A binder for bacterial ribosomal protein uL15 faces a mixed surface at this site: acidic side chains lie among aliphatic ones and a tyrosine ring, spread over helix, strand and loop. The chemical problem is to cover the nonpolar patches while accommodating the charges beside them.

Target sequence: MMTTRGGKGQTARSGKPHPYAGFEGGQMPLVRRVPKRGFTPPHRIPCAIVNLASLDQFEDGTVITPELLEGNGLVKSLKFPIKILGQGDVKKTFTIYVHRISESAKAKIEKAGGKVEVI

Starting binder, a 72-residue miniprotein: DDDDEKEERMRRKLEFIIIRIKIVIIMMKKEFKKLKKKGASKKAIKKIIKRFIKIIRRLIKQFYEIIKYYQQ

Co-folded model of the target and the binder:
């Protein structure tokens, strides 16, 4: 009497399975059959992107909101969150209400005397 | 303690909505003034006003959605 390892489930779903046996079926380059990618990239939420340089069209002291950005053509719709990226310089003082902002963009806004509120 | 922070977050989000509505009203006033100066047709003016009203209604809806979320 043997433990059930001779049974149906063991052979069919045995830990080191036919893939392993197929792996041994010939000259097997050590790791060539296994992709070296360790993980899938995380899912990303789409954001409408606005660069700091685009904000120069507004007057100093402007309060910038998603509605203002859409109304001036900087974003195409208000369905998606808006993220401000730090490309470009800012010299004007802005108060910005936005869903996301890069660390560099926030630093540049604040260094110019402005303020960022994440909505 | 946690309830106080939750209330403060809600209050700030509502404040942000009110500010955004104020900005939209300013935008609407500027656009209306520009259209009257150009002698725009009654149809063109009505279309622009409808667009701004739609934006304000969306913000008002978000205002009440925030209240509903924090009442849970």
């Amino acid at each position: 009497m043997m433990t059930t390892r001779g049974g149906k489930g063991q052979t069919a779903r045995s830990g080191k399975p036919h893939p392993y046996a197929g792996f041994e079926g010939g000259q097997m380059p050590l790791v060539r059959r296994v992709p070296k990618r360790g993980f899938t990239p995380p899912h990303r939420i789409p954001c409408a992107i606005v660069n700091l340089a685009s904000l120069d069209q507004f007057e100093d002291g402007t309060v910038i909101t998603p509605e203002l950005l859409e109304g001036n053509g900087l974003v195409k719709s208000l369905k998606f969150p808006i993220k401000i990226l730090g490309q470009g310089d800012v010299k004007k003082t802005f108060t910005i209400y936005v869903h996301r902002i890069s660390e560099s963009a926030k630093a540049k806004i604040e260094k110019a005397g402005g303020k960022v509120e994440v909505i | 303690d946690d309830d106080d922070e939750k209330e403060e977050r809600m209050r700030r989000k509502l404040e942000f909505i009110i500010i955004r509505i104020k900005i939209v009203i300013i935008m609407m006033k500027k656009e209306f003034k520009k259209l009257k100066k150009k002698g725009a047709s009654k149809k063109a003016i009505k279309k622009i006003i409808k667009r701004f009203i739609k934006i304000i209604r969306r913000l008002i809806k978000q205002f009440y959605e925030i209240i509903k979320y924090y009442q849970q």

All structures and effects here are computed, and none has been confirmed by experiment. Each candidate carries substitutions in the template, the best binder so far, and is compared with it.

Problem. Phenylalanine 16 to tyrosine, isoleucine 55 to valine, arginine 58 to lysine and leucine 59 to phenylalanine come together. On the target, Phe16 lies against Tyr97, Glu117 and Ile119, Ile55 grazes Glu67 and Glu70, Arg58 holds Leu78, and Leu59 meets Glu67. What happens?

Solution. Predicted affinity is far lower, with no reliable pose. The substitutions look conservative, and none can be singled out. The template stays.

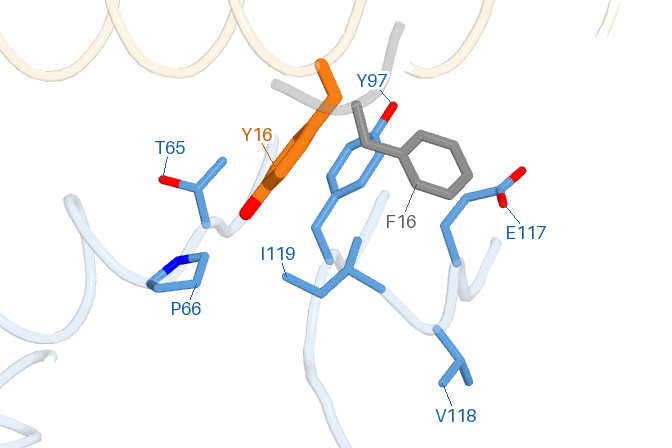
Phenylalanine 16 to tyrosine near target Tyr97, Glu117 and Ile119, with the old side chain gray, the new one orange and the target blue. These views use one predicted model apiece and draw its polar contacts as dashes; the discussion ignores those that don't recur across predictions.

Problem. Glu31, in the binder's first helix, has no lasting target contact. What does glutamate 31 to alanine do?

Solution. The predicted effect is neutral. Alanine makes no steady contact either, and is not kept.

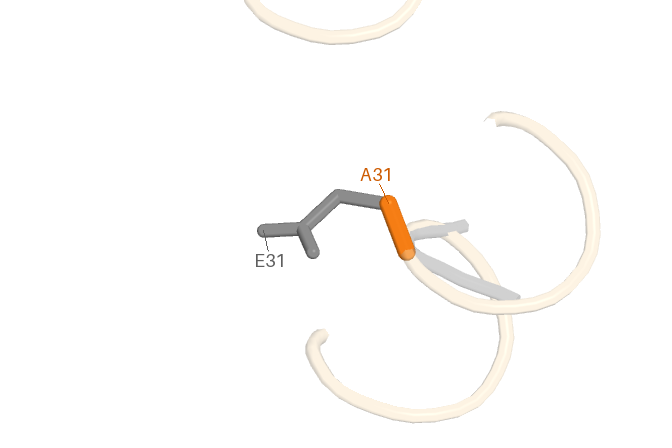
Glutamate 31 to alanine, with no target residue close enough to show.

Problem. How does phenylalanine 16 to lysine fare, replacing the ring against target Tyr97, Glu117 and Ile119?

Solution. Predicted affinity is essentially unchanged, so the template stands. Lysine still touches Tyr97 and Ile119, forms a salt bridge with Glu117 and hydrogen-bonds to the target's Val118 backbone. These polar contacts may offset the lost ring.

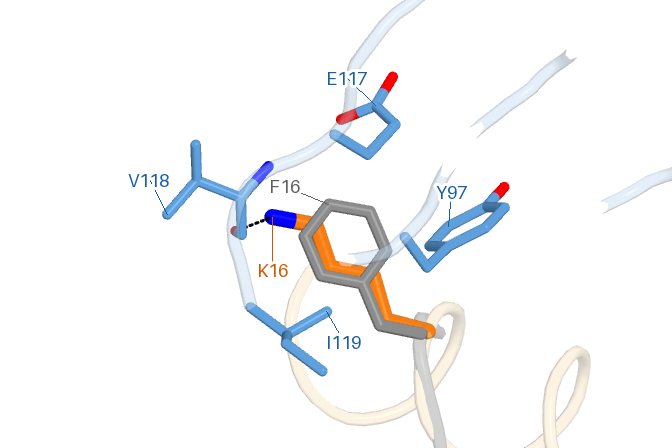
Phenylalanine 16 to lysine beside target Tyr97, Glu117, Val118 and Ile119.

Problem. Consider lysine 13 to alanine, isoleucine 19 to glutamate, arginine 20 to glutamine and isoleucine 55 to valine. Lys13 has no steady partner and Ile55 only brushes the target. Ile19 rests on target Tyr97, while Arg20 spans Thr65, Pro66 and Ile119 and pairs with Glu67. What follows?

Solution. The predicted effect is strongly negative, and no trustworthy pose emerges. Removing a salt bridge and placing a carboxylate on a nonpolar contact are plausible, unseparated causes. The candidate is dropped.

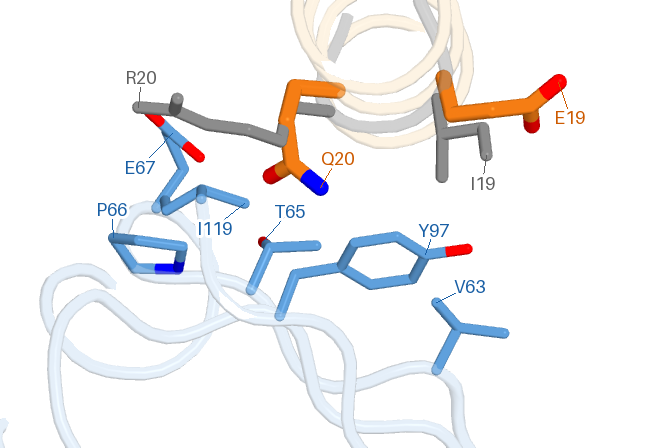
Arginine 20 to glutamine and isoleucine 19 to glutamate, overlaid on the template's pose near target Thr65, Glu67 and Tyr97.

Problem. What about phenylalanine 16 to arginine, again facing target Tyr97, Glu117 and Ile119?

Solution. Predicted affinity holds level, and the template remains. Like lysine, arginine lies along Tyr97 and Ile119 and pairs with Glu117, apparently an even trade for the ring.

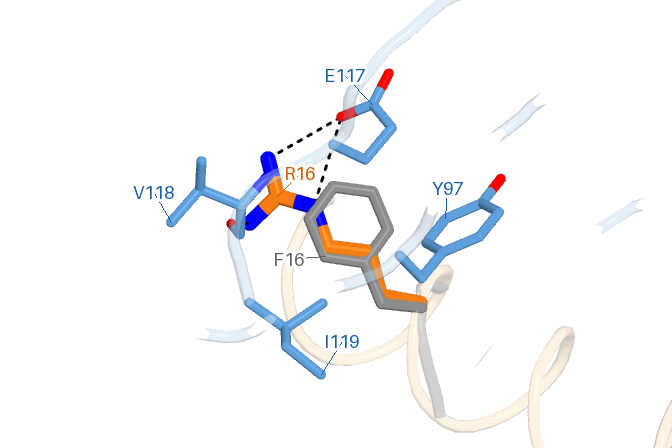
Phenylalanine 16 to arginine beside target Tyr97, Glu117 and Ile119.

Problem. A candidate combines isoleucine 19 to tyrosine, arginine 20 to leucine, methionine 27 to arginine and arginine 58 to leucine. The old residues touch, respectively, target Tyr97, the Thr65 to Glu67 stretch with Ile119, Glu67 with Leu68, and Leu78. How does it compare?

Solution. Predicted affinity is much lower and the pose is uncertain, so nothing carries forward. Leucine cannot replace Arg20's salt bridge, but the other substitutions may contribute too.

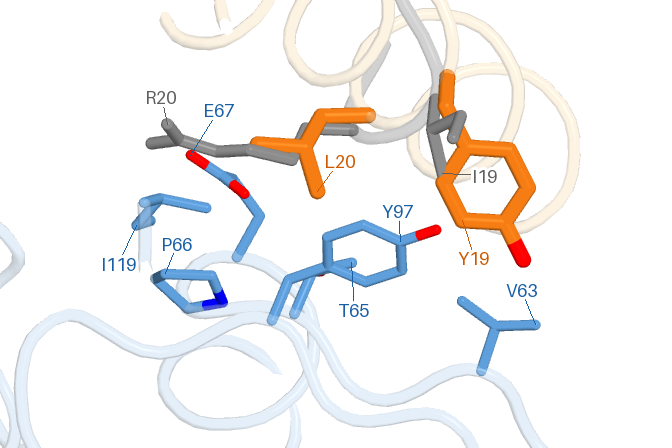
Arginine 20 to leucine and isoleucine 19 to tyrosine, overlaid on the template's pose near target Thr65, Glu67 and Tyr97.

Problem. What does phenylalanine 16 to isoleucine do where the ring meets target Tyr97, Glu117 and Ile119?

Solution. Predicted affinity is higher, and this becomes the template. Isoleucine keeps Tyr97 and Ile119 but loses Glu117, while binder Arg12 comes near the like-charged target Lys115. The contacts alone do not explain the gain; perhaps a compact, branched side chain fits better than a ring or a long cation.

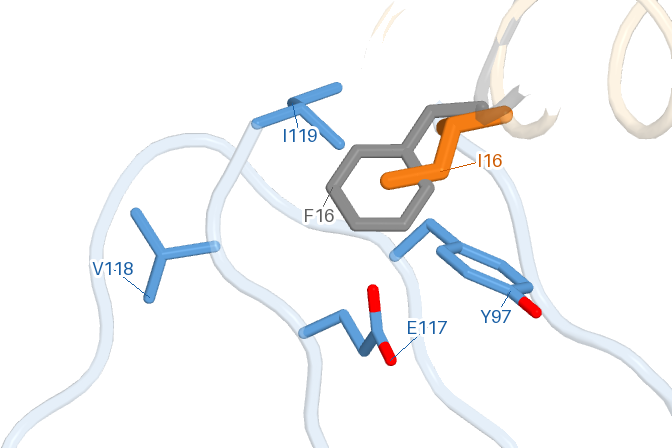
Phenylalanine 16 to isoleucine beside target Tyr97, Glu117 and Ile119.

Problem. Arg58, in the binder's second helix, leans on target Leu78 and hydrogen-bonds to its backbone. What comes of arginine 58 to alanine?

Solution. The predicted effect is negligible. Alanine loses both contacts, suggesting that this link to the loop contributes little. The template keeps arginine.

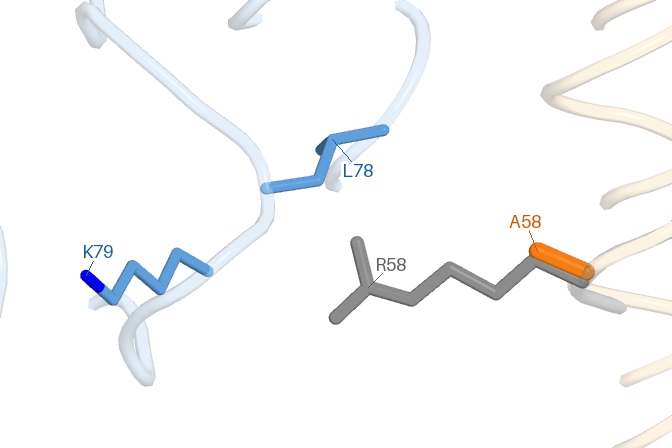
Arginine 58 to alanine near target Leu78 and Lys79.

Problem. Binder Leu59 sits against target Glu67. How does leucine 59 to tryptophan fare?

Solution. The predicted effect is large and negative. Tryptophan hydrogen-bonds to Glu67, but the binder adopts a different pose, probably because the indole is too bulky for the original one. Leucine stays.

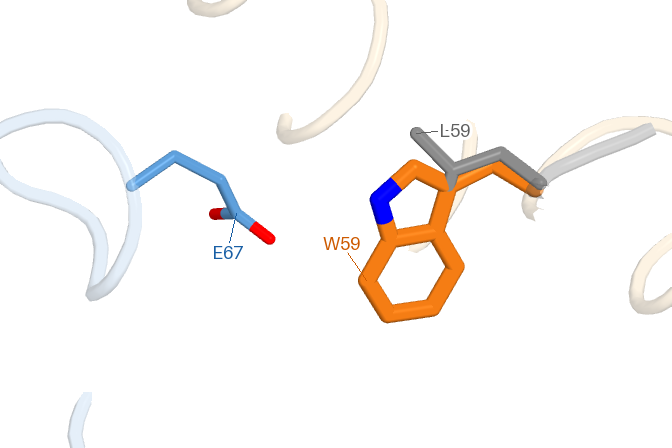
Leucine 59 to tryptophan near target Glu67, with the template overlaid on the candidate's pose.

Problem. Binder Met27 covers target Glu67 and Leu68. What does methionine 27 to leucine change?

Solution. Predicted affinity is about the same, and methionine is retained. Leucine touches only Leu68; binder Ile23 loses target Val63, and binder Arg12 gains a hydrogen bond to target Tyr97. These shifts may cancel.

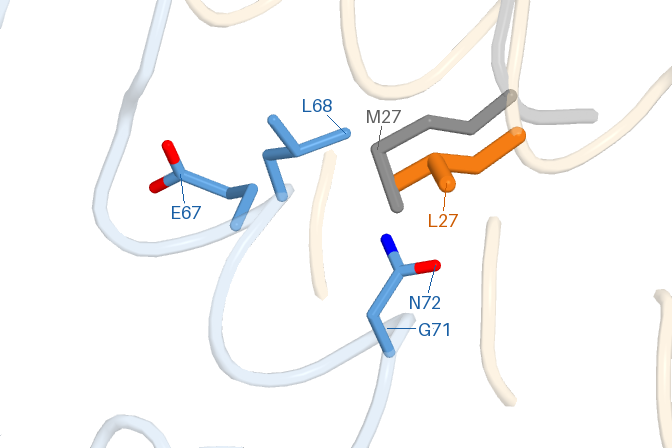
Methionine 27 to leucine near target Glu67 and Leu68.

Problem. Take isoleucine 16 to leucine, arginine 20 to lysine, isoleucine 55 to valine and arginine 58 to isoleucine. In this template, Ile16 touches target Tyr97 and Ile119, Arg20 touches Thr65 and pairs with Glu67, and Ile55 and Arg58 meet Leu78. What results?

Solution. Predicted affinity is far lower, without a dependable pose, and the candidate is discarded. Keeping a positive charge at position 20 is not enough in this combination. Side-chain shape may matter, though where is unresolved.

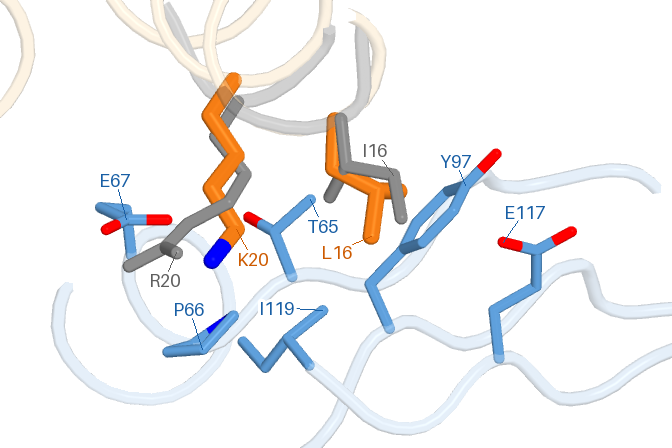
Arginine 20 to lysine and isoleucine 16 to leucine, overlaid on the template's pose near target Glu67, Tyr97 and Ile119.

Problem. Arg20, Val24 and Leu59 all touch target Glu67, and Arg58 touches Leu78. What follows from arginine 20 to methionine, valine 24 to glutamine, arginine 58 to glutamate and leucine 59 to phenylalanine?

Solution. The predicted effect is sharply negative, with no credible pose, so the template stands. Three neighbors of Glu67 change at once, and swapping two arginines for methionine and glutamate may also disfavor this acidic patch.

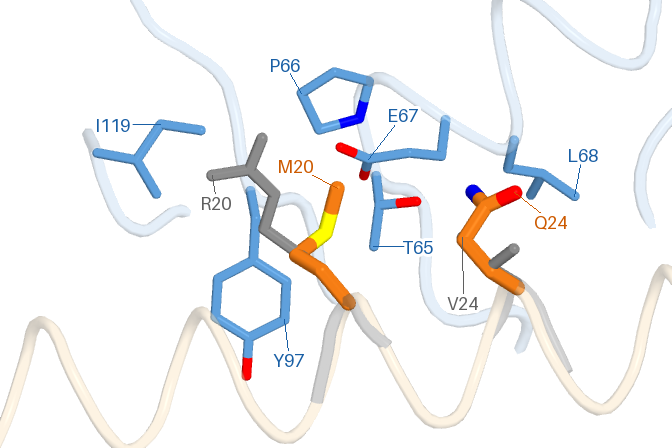
Arginine 20 to methionine and valine 24 to glutamine, overlaid on the template's pose near target Thr65, Glu67 and Leu68.

Problem. Binder Lys30 has no steady partner on the target. What does lysine 30 to arginine do?

Solution. Predicted affinity barely moves. Arginine preserves the charge, likewise finds no partner, and is not adopted.

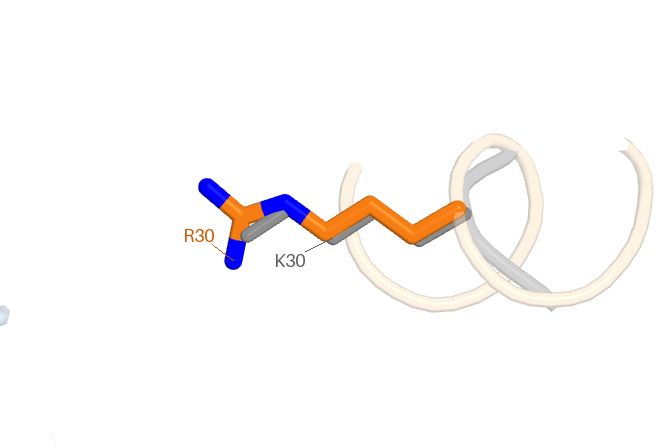
Lysine 30 to arginine, with no target residue close enough to show.

Problem. Aspartate 1 to glutamate, aspartate 2 to serine and glutamate 5 to glutamine alter residues without steady target contacts. They accompany arginine 51 to tyrosine, at a second-helix position that forms a salt bridge with target Glu70. What is the net effect?

Solution. The predicted effect is positive, and all four enter the template. Tyr51 both lies against Glu70 and hydrogen-bonds to it, while the other three still make no steady contact. Binder Ile16 and Ile55 gain target Glu117 and Glu67, respectively, and Arg12 leaves target Lys115. Tyrosine's combined packing and polarity is a plausible cause, but is not isolated from the loss of negative charge at the binder's N-terminus.

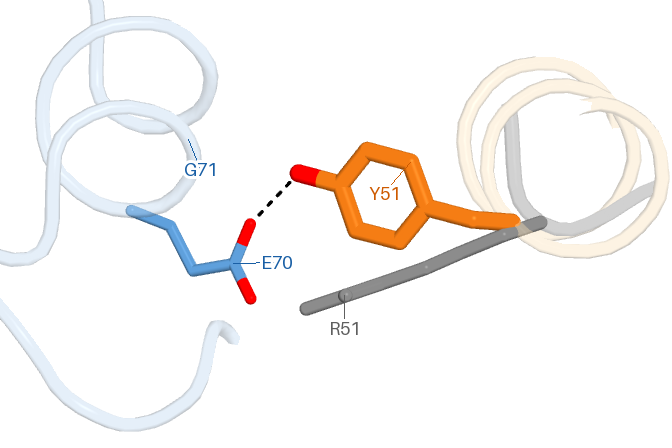
Arginine 51 to tyrosine beside target Glu70 and Gly71.

Problem. Binder Ile23 rests on target Val63 and Thr65. How does isoleucine 23 to valine compare?

Solution. The predicted effect is neutral, so isoleucine remains. Valine keeps both contacts and adds target Leu68, while binder Arg12 again approaches target Lys115. Either branched side chain seems to suit this patch.

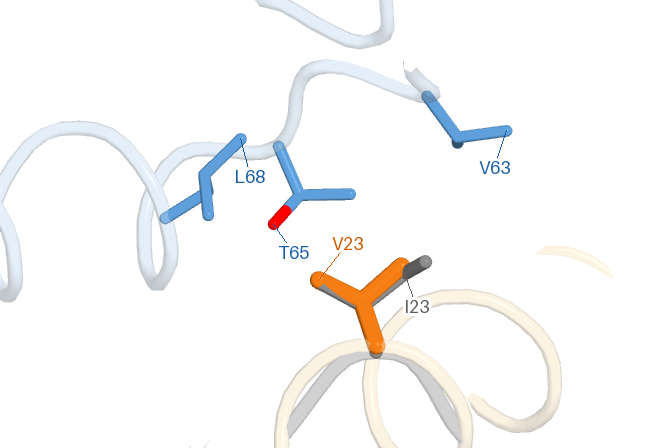
Isoleucine 23 to valine beside target Val63, Thr65 and Leu68.

Problem. Isoleucine 23 to valine joins lysine 46 to arginine, arginine 58 to alanine and isoleucine 66 to threonine. Ile23 touches target Val63 and Thr65, Arg58 holds Leu78, and the other two lack steady contacts. What happens?

Solution. Predicted affinity is again comparable, and the template is unchanged. Val23 adds target Leu68, Ala58 releases Leu78, and binder Arg46 and Thr66 find no partners. This agrees with the single substitutions at 23 and 58.

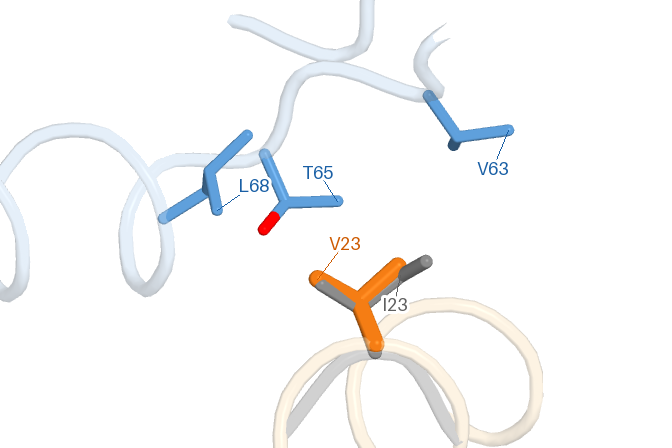
Isoleucine 23 to valine in the combined candidate, beside target Val63, Thr65 and Leu68.

The best design carries Glu1, Ser2, Gln5, Ile16 and Tyr51. Its predicted affinity is higher than the starting binder's, and its interface is modelled with confidence.

Final sequence: ESDDQKEERMRRKLEIIIIRIKIVIIMMKKEFKKLKKKGASKKAIKKIIKYFIKIIRRLIKQFYEIIKYYQQ

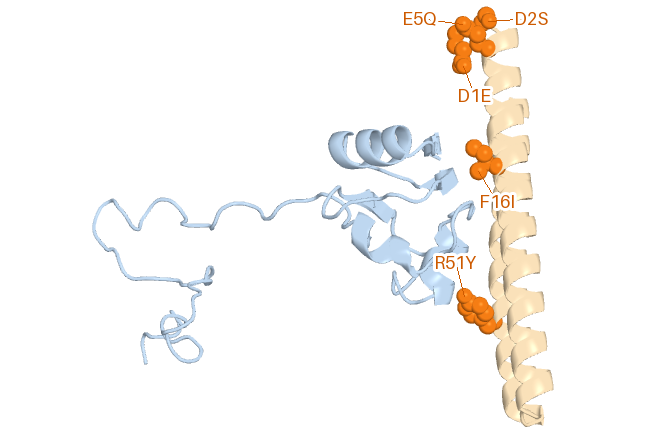
The final complex, with the target pale blue, the binder pale orange and side chains that differ from the start as orange spheres.

The predictions favor a mostly aliphatic binder face with polar partners for the target's glutamates. Binder position 16 prefers isoleucine to phenylalanine, lysine or arginine against target Tyr97 and Ile119, with Ile19 alongside and Arg12 pairing with target Glu117. Position 23 takes isoleucine or valine over target Val63 and Thr65, and position 27 takes methionine or leucine over Leu68. Target Glu67 is surrounded by the binder's Arg20, Val24, Met27, Ile55 and Leu59, while Glu70 is well served by Tyr51. Binder positions 30, 31 and 58 tolerate the single substitutions tried.

The predictions argue against tryptophan at position 59 and against changing several core contacts at once. Every candidate that replaces Arg20 or shortens Ile55 has much lower predicted affinity, so both are prudent to keep, although neither is tested alone.